# Swapping nanobody side chains against a Marinobacter CI repressor-like protein

Start with the tryptophan. It sits in a helix of the target, a bacteriophage CI repressor-like protein from Marinobacter, where the nanobody's CDR3 meets it through both packing and backbone hydrogen bonds. All structures and binding effects here come from computation, not measurement.

Target: MNSMSSEVDTVLSRMKKIFGVERDADLARALAISPQTLSSWRQRAAVPYALCAECAKTKGASLDWLLYGEGHMMRDKSASPATFNPNATGEDSVIRMQIYEILESLPHEDLEDILSEAAHRQRLRALEHRFETLQAQFFDNQESEGSMPSKKTA

Starting nanobody: EVQLVESGGGLVQPGGSLTLSCAASGSPVLILKMAWYRQAPGKKRELVAEIGFLGEIEYMDSVKGRFTISRDNAKNSVYLQMNSLRAEDTAVYYCAADLLGDDGRSSLHWGQGTLVTVSS

Predicted starting complex, target first:
Amino acid sequence: MNSMSSEVDTVLSRMKKIFGVERDADLARALAISPQTLSSWRQRAAVPYALCAECAKTKGASLDWLLYGEGHMMRDKSASPATFNPNATGEDSVIRMQIYEILESLPHEDLEDILSEAAHRQRLRALEHRFETLQAQFFDNQESEGSMPSKKTA
Amino acid sequence: EVQLVESGGGLVQPGGSLTLSCAASGSPVLILKMAWYRQAPGKKRELVAEIGFLGEIEYMDSVKGRFTISRDNAKNSVYLQMNSLRAEDTAVYYCAADLLGDDGRSSLHWGQGTLVTVSS
Repeated sequence: MNSMSSEVDTVLSRMKKIFGVERDADLARALAISPQTLSSWRQRAAVPYALCAECAKTKGASLDWLLYGEGHMMRDKSASPATFNPNATGEDSVIRMQIYEILESLPHEDLEDILSEAAHRQRLRALEHRFETLQAQFFDNQESEGSMPSKKTA
Repeated sequence: EVQLVESGGGLVQPGGSLTLSCAASGSPVLILKMAWYRQAPGKKRELVAEIGFLGEIEYMDSVKGRFTISRDNAKNSVYLQMNSLRAEDTAVYYCAADLLGDDGRSSLHWGQGTLVTVSS
């Protein structure tokens, strides 16, 4: 079993806690999806980050707790799951650990400043990503012909 | 393949009302969000309202109190009730849906749009 498979199993287990259910069949029912869809995510070791973000937002749960088991299950009012970047997983884990180690050595006032800047930048990134995605799909619909630059649709 | 089909656009006088409908055909795994966007000539497309699969709703400020979004999950449909229409609401209205796949990834899909014209 690879680490990605263990990660999705753990995330789905925490998802069941957010919905107050114990079995996959009950989770699938609560999400209005087939049990085969849940099985497919486990088989592919695919964490459904977008679903997790929506569920955490709606249920008032911490996305960090849901994805990583870190912190409290319920969201602090000062934190926003809307700033979560679904691409911030395995490839960024080394960088995240390095940042964590640096933060452990910093005084409290520096941590507050860093937190403020990081939260602001993450919000701006989320807005930019949303606009870029919408613009790419709009321009694809508007283009009648032509020289084809690289596309960012997916 | 999921397709989004809008309906309900048309010509209406200021102060009038219209109901827009959008149905998702096909067999999506889960529609995370459905939304209405609009685009007036020469302007950027803007989010008007969105509704999530658990019922959470957001509106742009200029339509709050006049527009109501609702969702029928059994029909994979979203509706936009537009009341107290103004000339500034004139635009092509687009349905959008954020669809979750069996690979855990989501993708945004668009309808072809329906024209709403508010004019005396």

That tryptophan is target Trp41. CDR1 lies against target Ile33, Thr37, Ala50 and Leu51, while CDR2 covers Leu31 and the helical stretch from Leu51 to Thr58.

## Trial 1: V29S, L30I, D102Y

In CDR1, Val29 rests on target Thr37 and Leu30 on target Ile33. CDR3's Asp102 salt-bridges target Arg44 and makes backbone hydrogen bonds to Ser40 and Trp41. With these swaps, the complex is predicted to form less readily. No reliable pose emerges, so lost packing and lost charge pairing are only suspects.

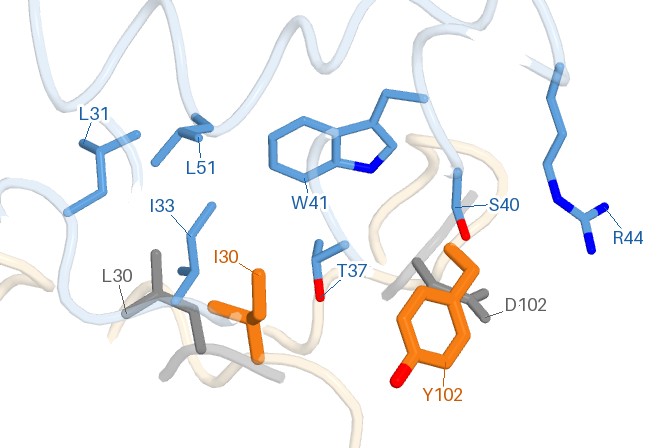
D102Y and L30I near target Ile33, Trp41 and Arg44, with old side chains gray, new ones orange and target residues blue. Dashes in these pictures mark polar contacts in a single prediction; a bond that most other predictions lack is treated as absent in the text.

## Trial 2: K33Y, L100M, D102Y

CDR1's Lys33 pairs with target Glu54, CDR3's Leu100 lies against target Trp41 and Leu51, and Asp102 pairs with target Arg44. Predicted affinity is about level, and the starting design stays.

In a different pose, Tyr33 has no stable partner, Met100 adds target Pro48 and Ala50, and Tyr102 leans on target Arg44. Extra packing may offset the lost salt bridges.

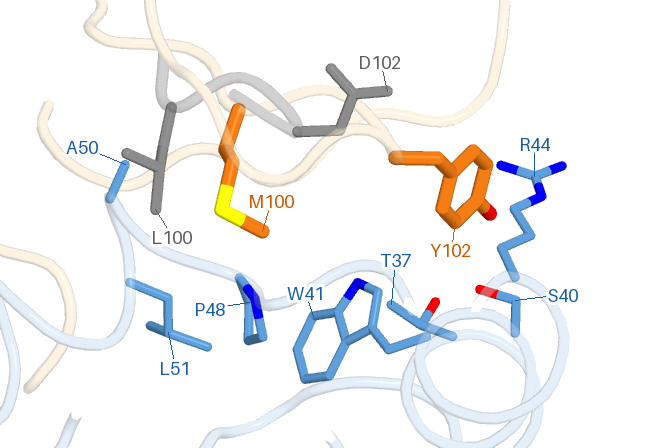
L100M and D102Y near target Trp41, Arg44 and Pro48, with the old binder overlaid on the new pose.

## Trial 3: V29A, E56D

Binder Val29 touches target Thr37, while CDR2's Glu56 hydrogen-bonds to target Thr58, close to the like-charged Glu54. These swaps shift predicted binding favorably, making this the best design so far.

The pose moves, and Ala29 only grazes the target. Binder Asp56 and Glu50 both salt-bridge target Lys57, while binder Asp102 trades its Arg44 bridge for a hydrogen bond to target Thr37. Better pairing with Lys57 may explain the gain.

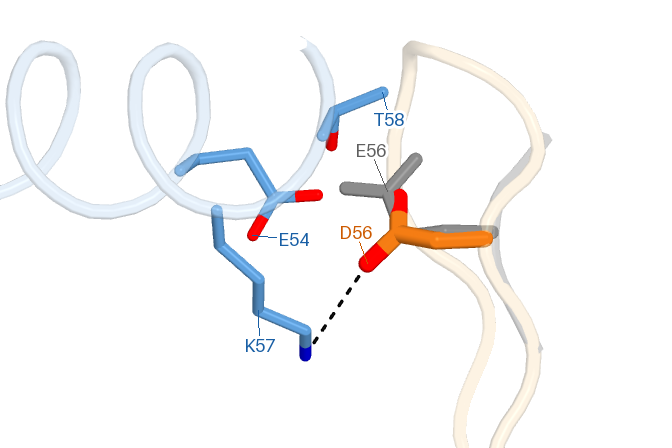
E56D beside target Glu54, Lys57 and Thr58, with the old binder overlaid on the new pose.

## Trial 4: K33R, I57T, G104P

Binder Lys33 now rests against target Glu54, CDR2's Ile57 has no lasting contact, and CDR3's Gly104 brushes target Trp41, Val47 and Pro48. After the swaps, the modelled complex forms far less readily, with no dependable pose. Proline may forbid a backbone shape that glycine allows, though its effect is not isolated.

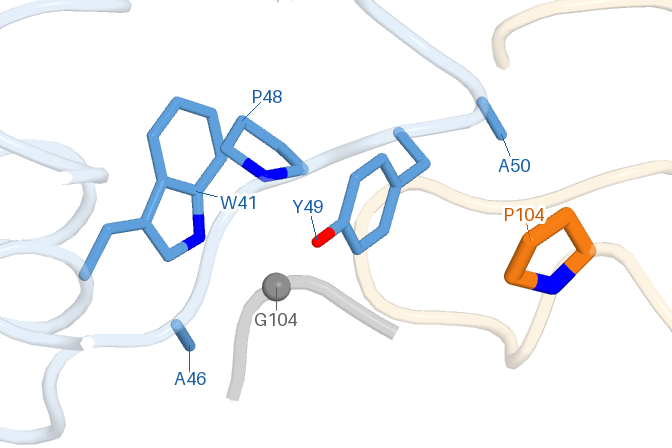
G104P near target Trp41, Ala46 and Pro48, with the variant overlaid on the earlier pose.

## Trial 5: L30T, F53Y, G104S

Binder Leu30 covers target Ile33, CDR2's Phe53 nestles among target Leu31, Leu51, Glu54 and Cys55, and Gly104 skims target Trp41. The variant takes a large loss in predicted affinity and cannot be placed reliably. Each swap brings a hydroxyl to a largely nonpolar surface, where burying it could be costly.

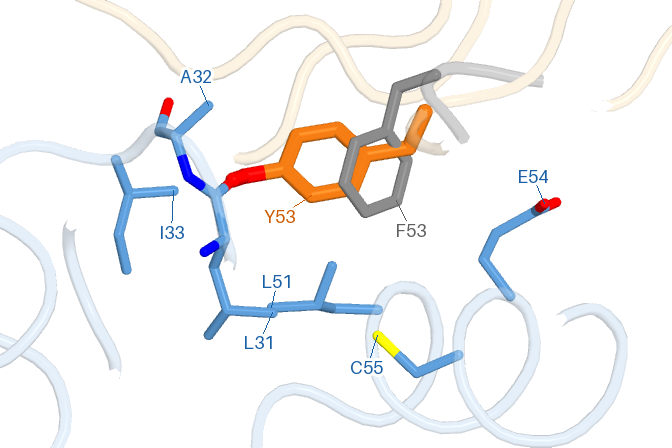
F53Y among target Leu31, Leu51, Glu54 and Cys55.

## Trial 6: L54Y, G104N

CDR2's Leu54 sits against target Cys55 and Thr58, and binder Gly104 lightly meets target Trp41, Val47 and Pro48. Placed in the best design so far, these swaps sharply worsen computed binding. The pose is uncertain, but both replacements are larger and more polar, so crowding is plausible.

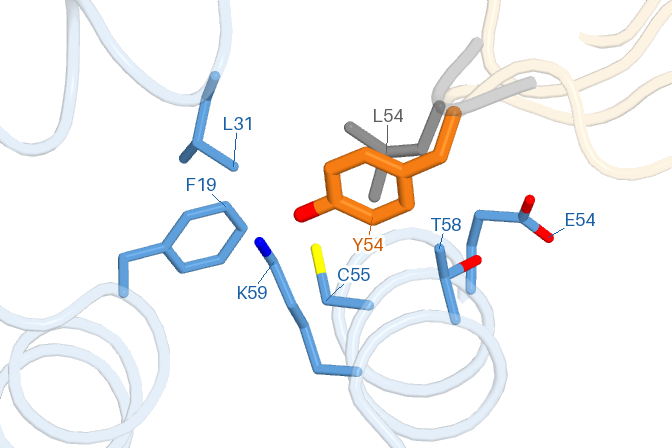
L54Y near target Phe19, Cys55 and Thr58, with the variant overlaid on the earlier pose.

## Trial 7: D56G, Y59F

In CDR2, Asp56 bridges to target Lys57, while Tyr59 has no regular target partner. Following these swaps, the complex is expected to form less readily, and no clear pose results. Glycine removes the carboxylate and loosens the backbone, either of which could matter.

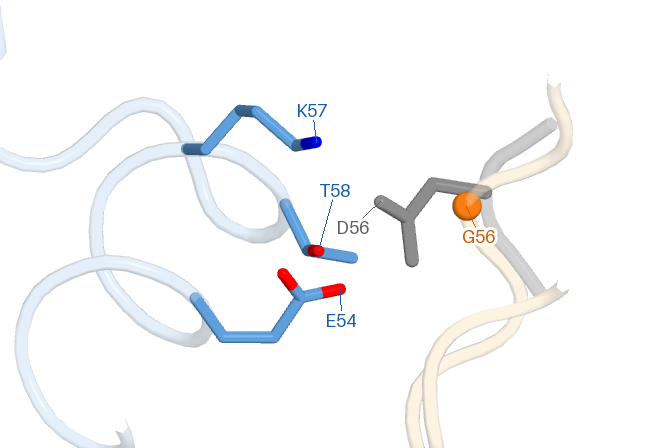
D56G beside target Glu54, Lys57 and Thr58.

## Trial 8: I57M, D103S

Binder Ile57 makes no stable contact, and CDR3's Asp103 lies along target Arg44. Predicted affinity drops.

Met57 remains unengaged, and Ser103 only brushes target Trp41, Arg44 and Ala46. The binder shifts, losing its salt bridges to target Lys57 and Leu54's contact with target Cys55. The cost may therefore arise partly away from the swapped positions.

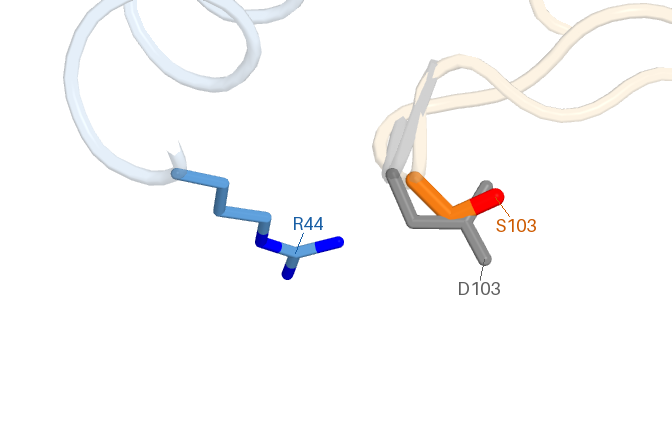
D103S next to target Arg44.

## Trial 9: D56A, D103Y

Binder Asp56 pairs with target Lys57, and binder Asp103 rests on target Arg44. Replacing both moves predicted binding strongly in the unfavorable direction, leaving no trustworthy pose. Removing acids that face basic target residues probably spoils the charge match.

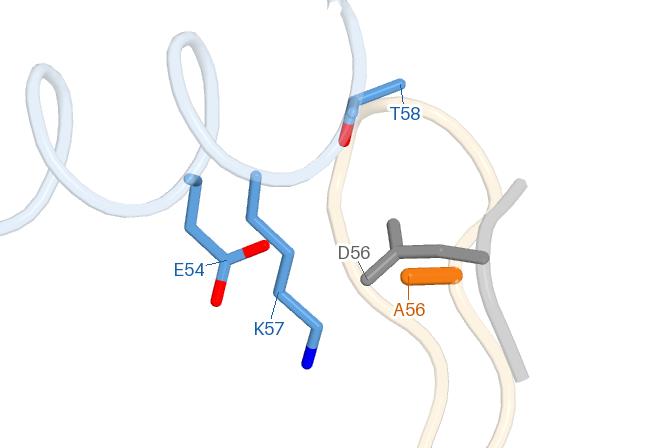
D56A beside target Glu54, Lys57 and Thr58.

## Trial 10: L54Y, D102N, D103M

Binder Leu54 contacts target Cys55 and Thr58, Asp102 hydrogen-bonds to target Thr37 and Ser40, and Asp103 meets target Arg44. With all three swapped, the complex is computed to form far less readily. There is no settled pose to inspect, but neutralizing the CDR3 aspartates and enlarging position 54 are both possible causes.

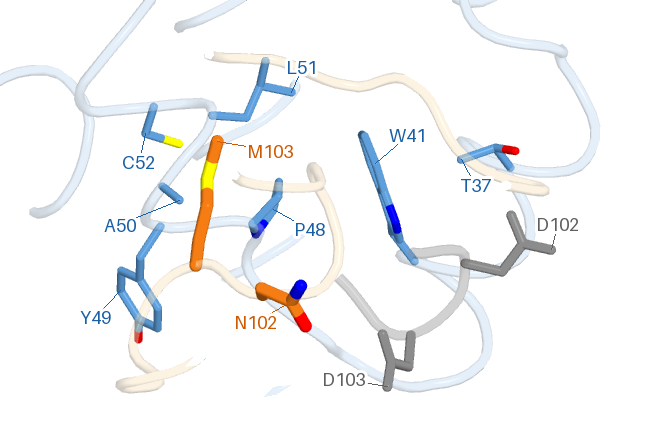
D103M and D102N near target Thr37, Trp41 and Pro48, with the variant overlaid on the earlier pose.

## Trial 11: K33R, D98F, S107T

Binder Lys33 leans on target Glu54, while CDR3's Asp98 and Ser107 have no consistent target contacts. The variant gains predicted affinity, and all three swaps carry forward.

In a shifted pose, Arg33 salt-bridges target Glu54, Phe98 settles against target Ala50, Met97 and Tyr100, and Thr107 grazes target Glu101. The new pairing and aromatic packing seem to outweigh the lost bridges to target Lys57. K33R also appeared in trial 4, so a group's result need not describe each member.

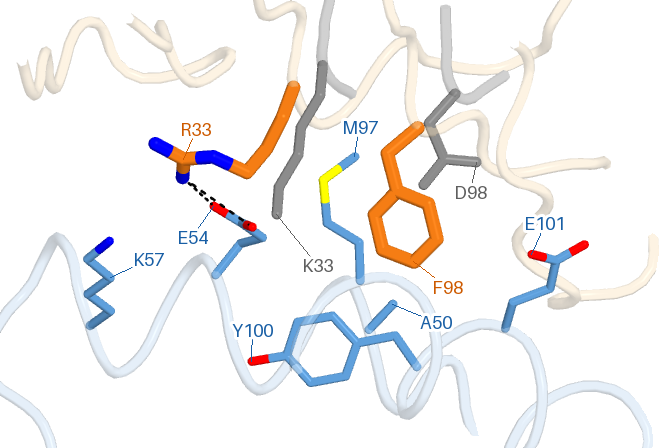
K33R and D98F with target Ala50, Glu54, Met97 and Tyr100.

## Trial 12: A29V, D56E

Binder Ala29 skims target Ala32, Ile33 and Thr37, and Asp56 sits near target Glu54. Restoring the starting residues shifts modelled binding unfavorably.

Val29 makes only light contact, Glu56 regains its hydrogen bond to target Thr58, and binder Asp102 loses its own to target Thr37. The shorter pair is preferred even without the Lys57 bridges, so those are probably not the whole explanation for trial 3.

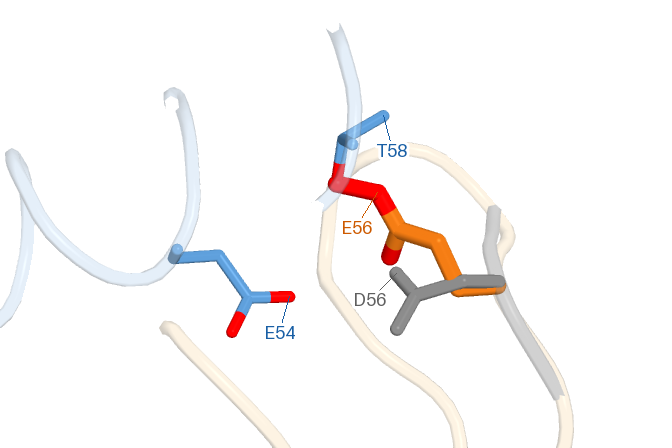
D56E beside target Glu54 and Thr58, with the old binder overlaid on the new pose.

## Trial 13: G101Y, G104A

In CDR3, Gly101 makes a backbone hydrogen bond to target Trp41, and Gly104 loosely meets target residues including Trp41, Ala46 and Pro48. Upon these swaps, the complex is predicted to form more readily, and both are kept.

Tyr101 retains the backbone bond, while Ala104 fits against those three residues. As the pose adjusts, binder Phe53 picks up target Cys55, and Asp56 picks up target Thr58. The methyl may fill a small gap, and replacing the glycines may steady the loop.

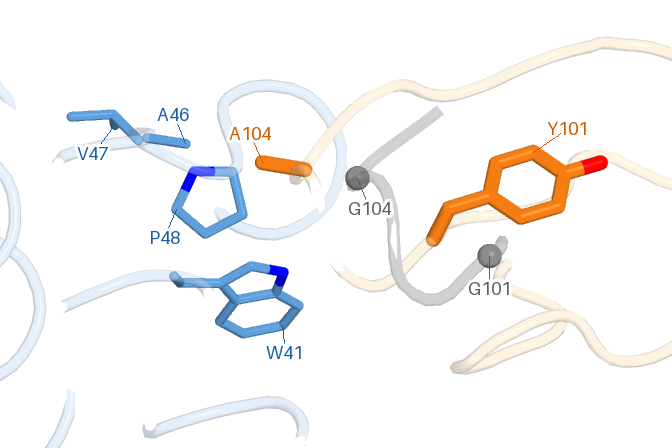
G104A and G101Y with target Trp41, Ala46, Val47 and Pro48.

## Trial 14: A104F, L108W

Binder Ala104 sits against target Trp41, Ala46 and Pro48, and CDR3's Leu108 just reaches target Met97. Predicted affinity falls steeply.

Phe104 adds target Arg44 and Val47, but Trp108 finds no stable partner. The pose moves, taking binder Leu100 off target Trp41 and Leu51, and Ala29 off target Thr37. The phenyl ring may win its contacts by displacing more useful ones.

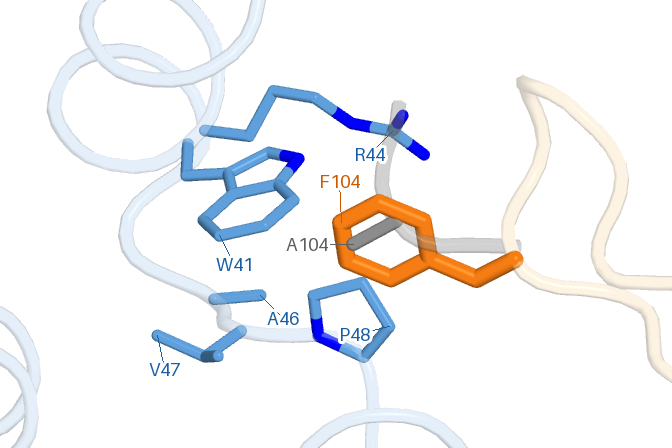
A104F among target Trp41, Arg44, Ala46 and Pro48.

## Trial 15: A104I, T107R

Binder Ala104 again starts against target Trp41, Ala46 and Pro48, while Thr107 has no persistent contact. In the best design so far, these swaps make computed binding much less favorable.

Ile104 keeps alanine's partners and Arg107 brushes target Glu101. The binder shifts, gaining contacts with target Ser93 and Val94 but losing Tyr101's backbone bond to target Trp41 and its packing against target Thr37. The branched isoleucine may be too bulky for the loop to seat.

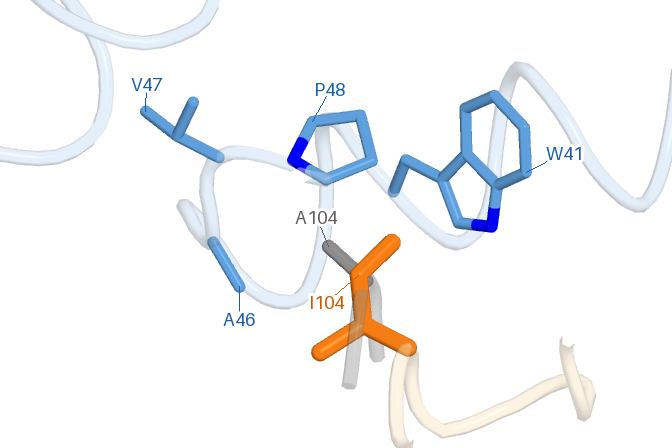
A104I among target Trp41, Ala46, Val47 and Pro48.

## What this target wants

The overall best comes from trial 13 and carries V29A, K33R, E56D, D98F, G101Y, G104A and S107T. It is predicted to bind far better than the start, with moderate confidence in its interface.

Final nanobody: EVQLVESGGGLVQPGGSLTLSCAASGSPALILRMAWYRQAPGKKRELVAEIGFLGDIEYMDSVKGRFTISRDNAKNSVYLQMNSLRAEDTAVYYCAAFLLYDDARSTLHWGQGTLVTVSS

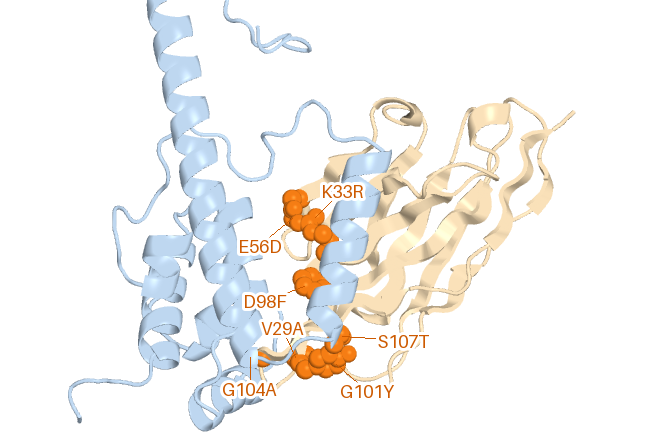
The final complex, with the target pale blue, the binder pale orange and side chains that differ from the start as orange spheres.

The predictions favor a nonpolar center, with binder Leu32, Phe53, Phe98 and Leu100 covering target Leu31, Trp41, Ala50 and Leu51. Beside it, binder Leu30 covers target Ile33, and Leu54 covers target Phe19 and Thr58. Around target Trp41, they favor backbone hydrogen bonds from binder positions 101 and 102 and a small alanine at 104. The preferred design also has alanine at 29, arginine at 33 facing target Glu54, and aspartates at 56, 102 and 103.

The predictions disfavor variants that remove the acid at binder 56 or 103, put tyrosine at 53 or 54, or put anything larger than alanine at 104. Every swap was tested alongside others, so each single-position preference remains an inference.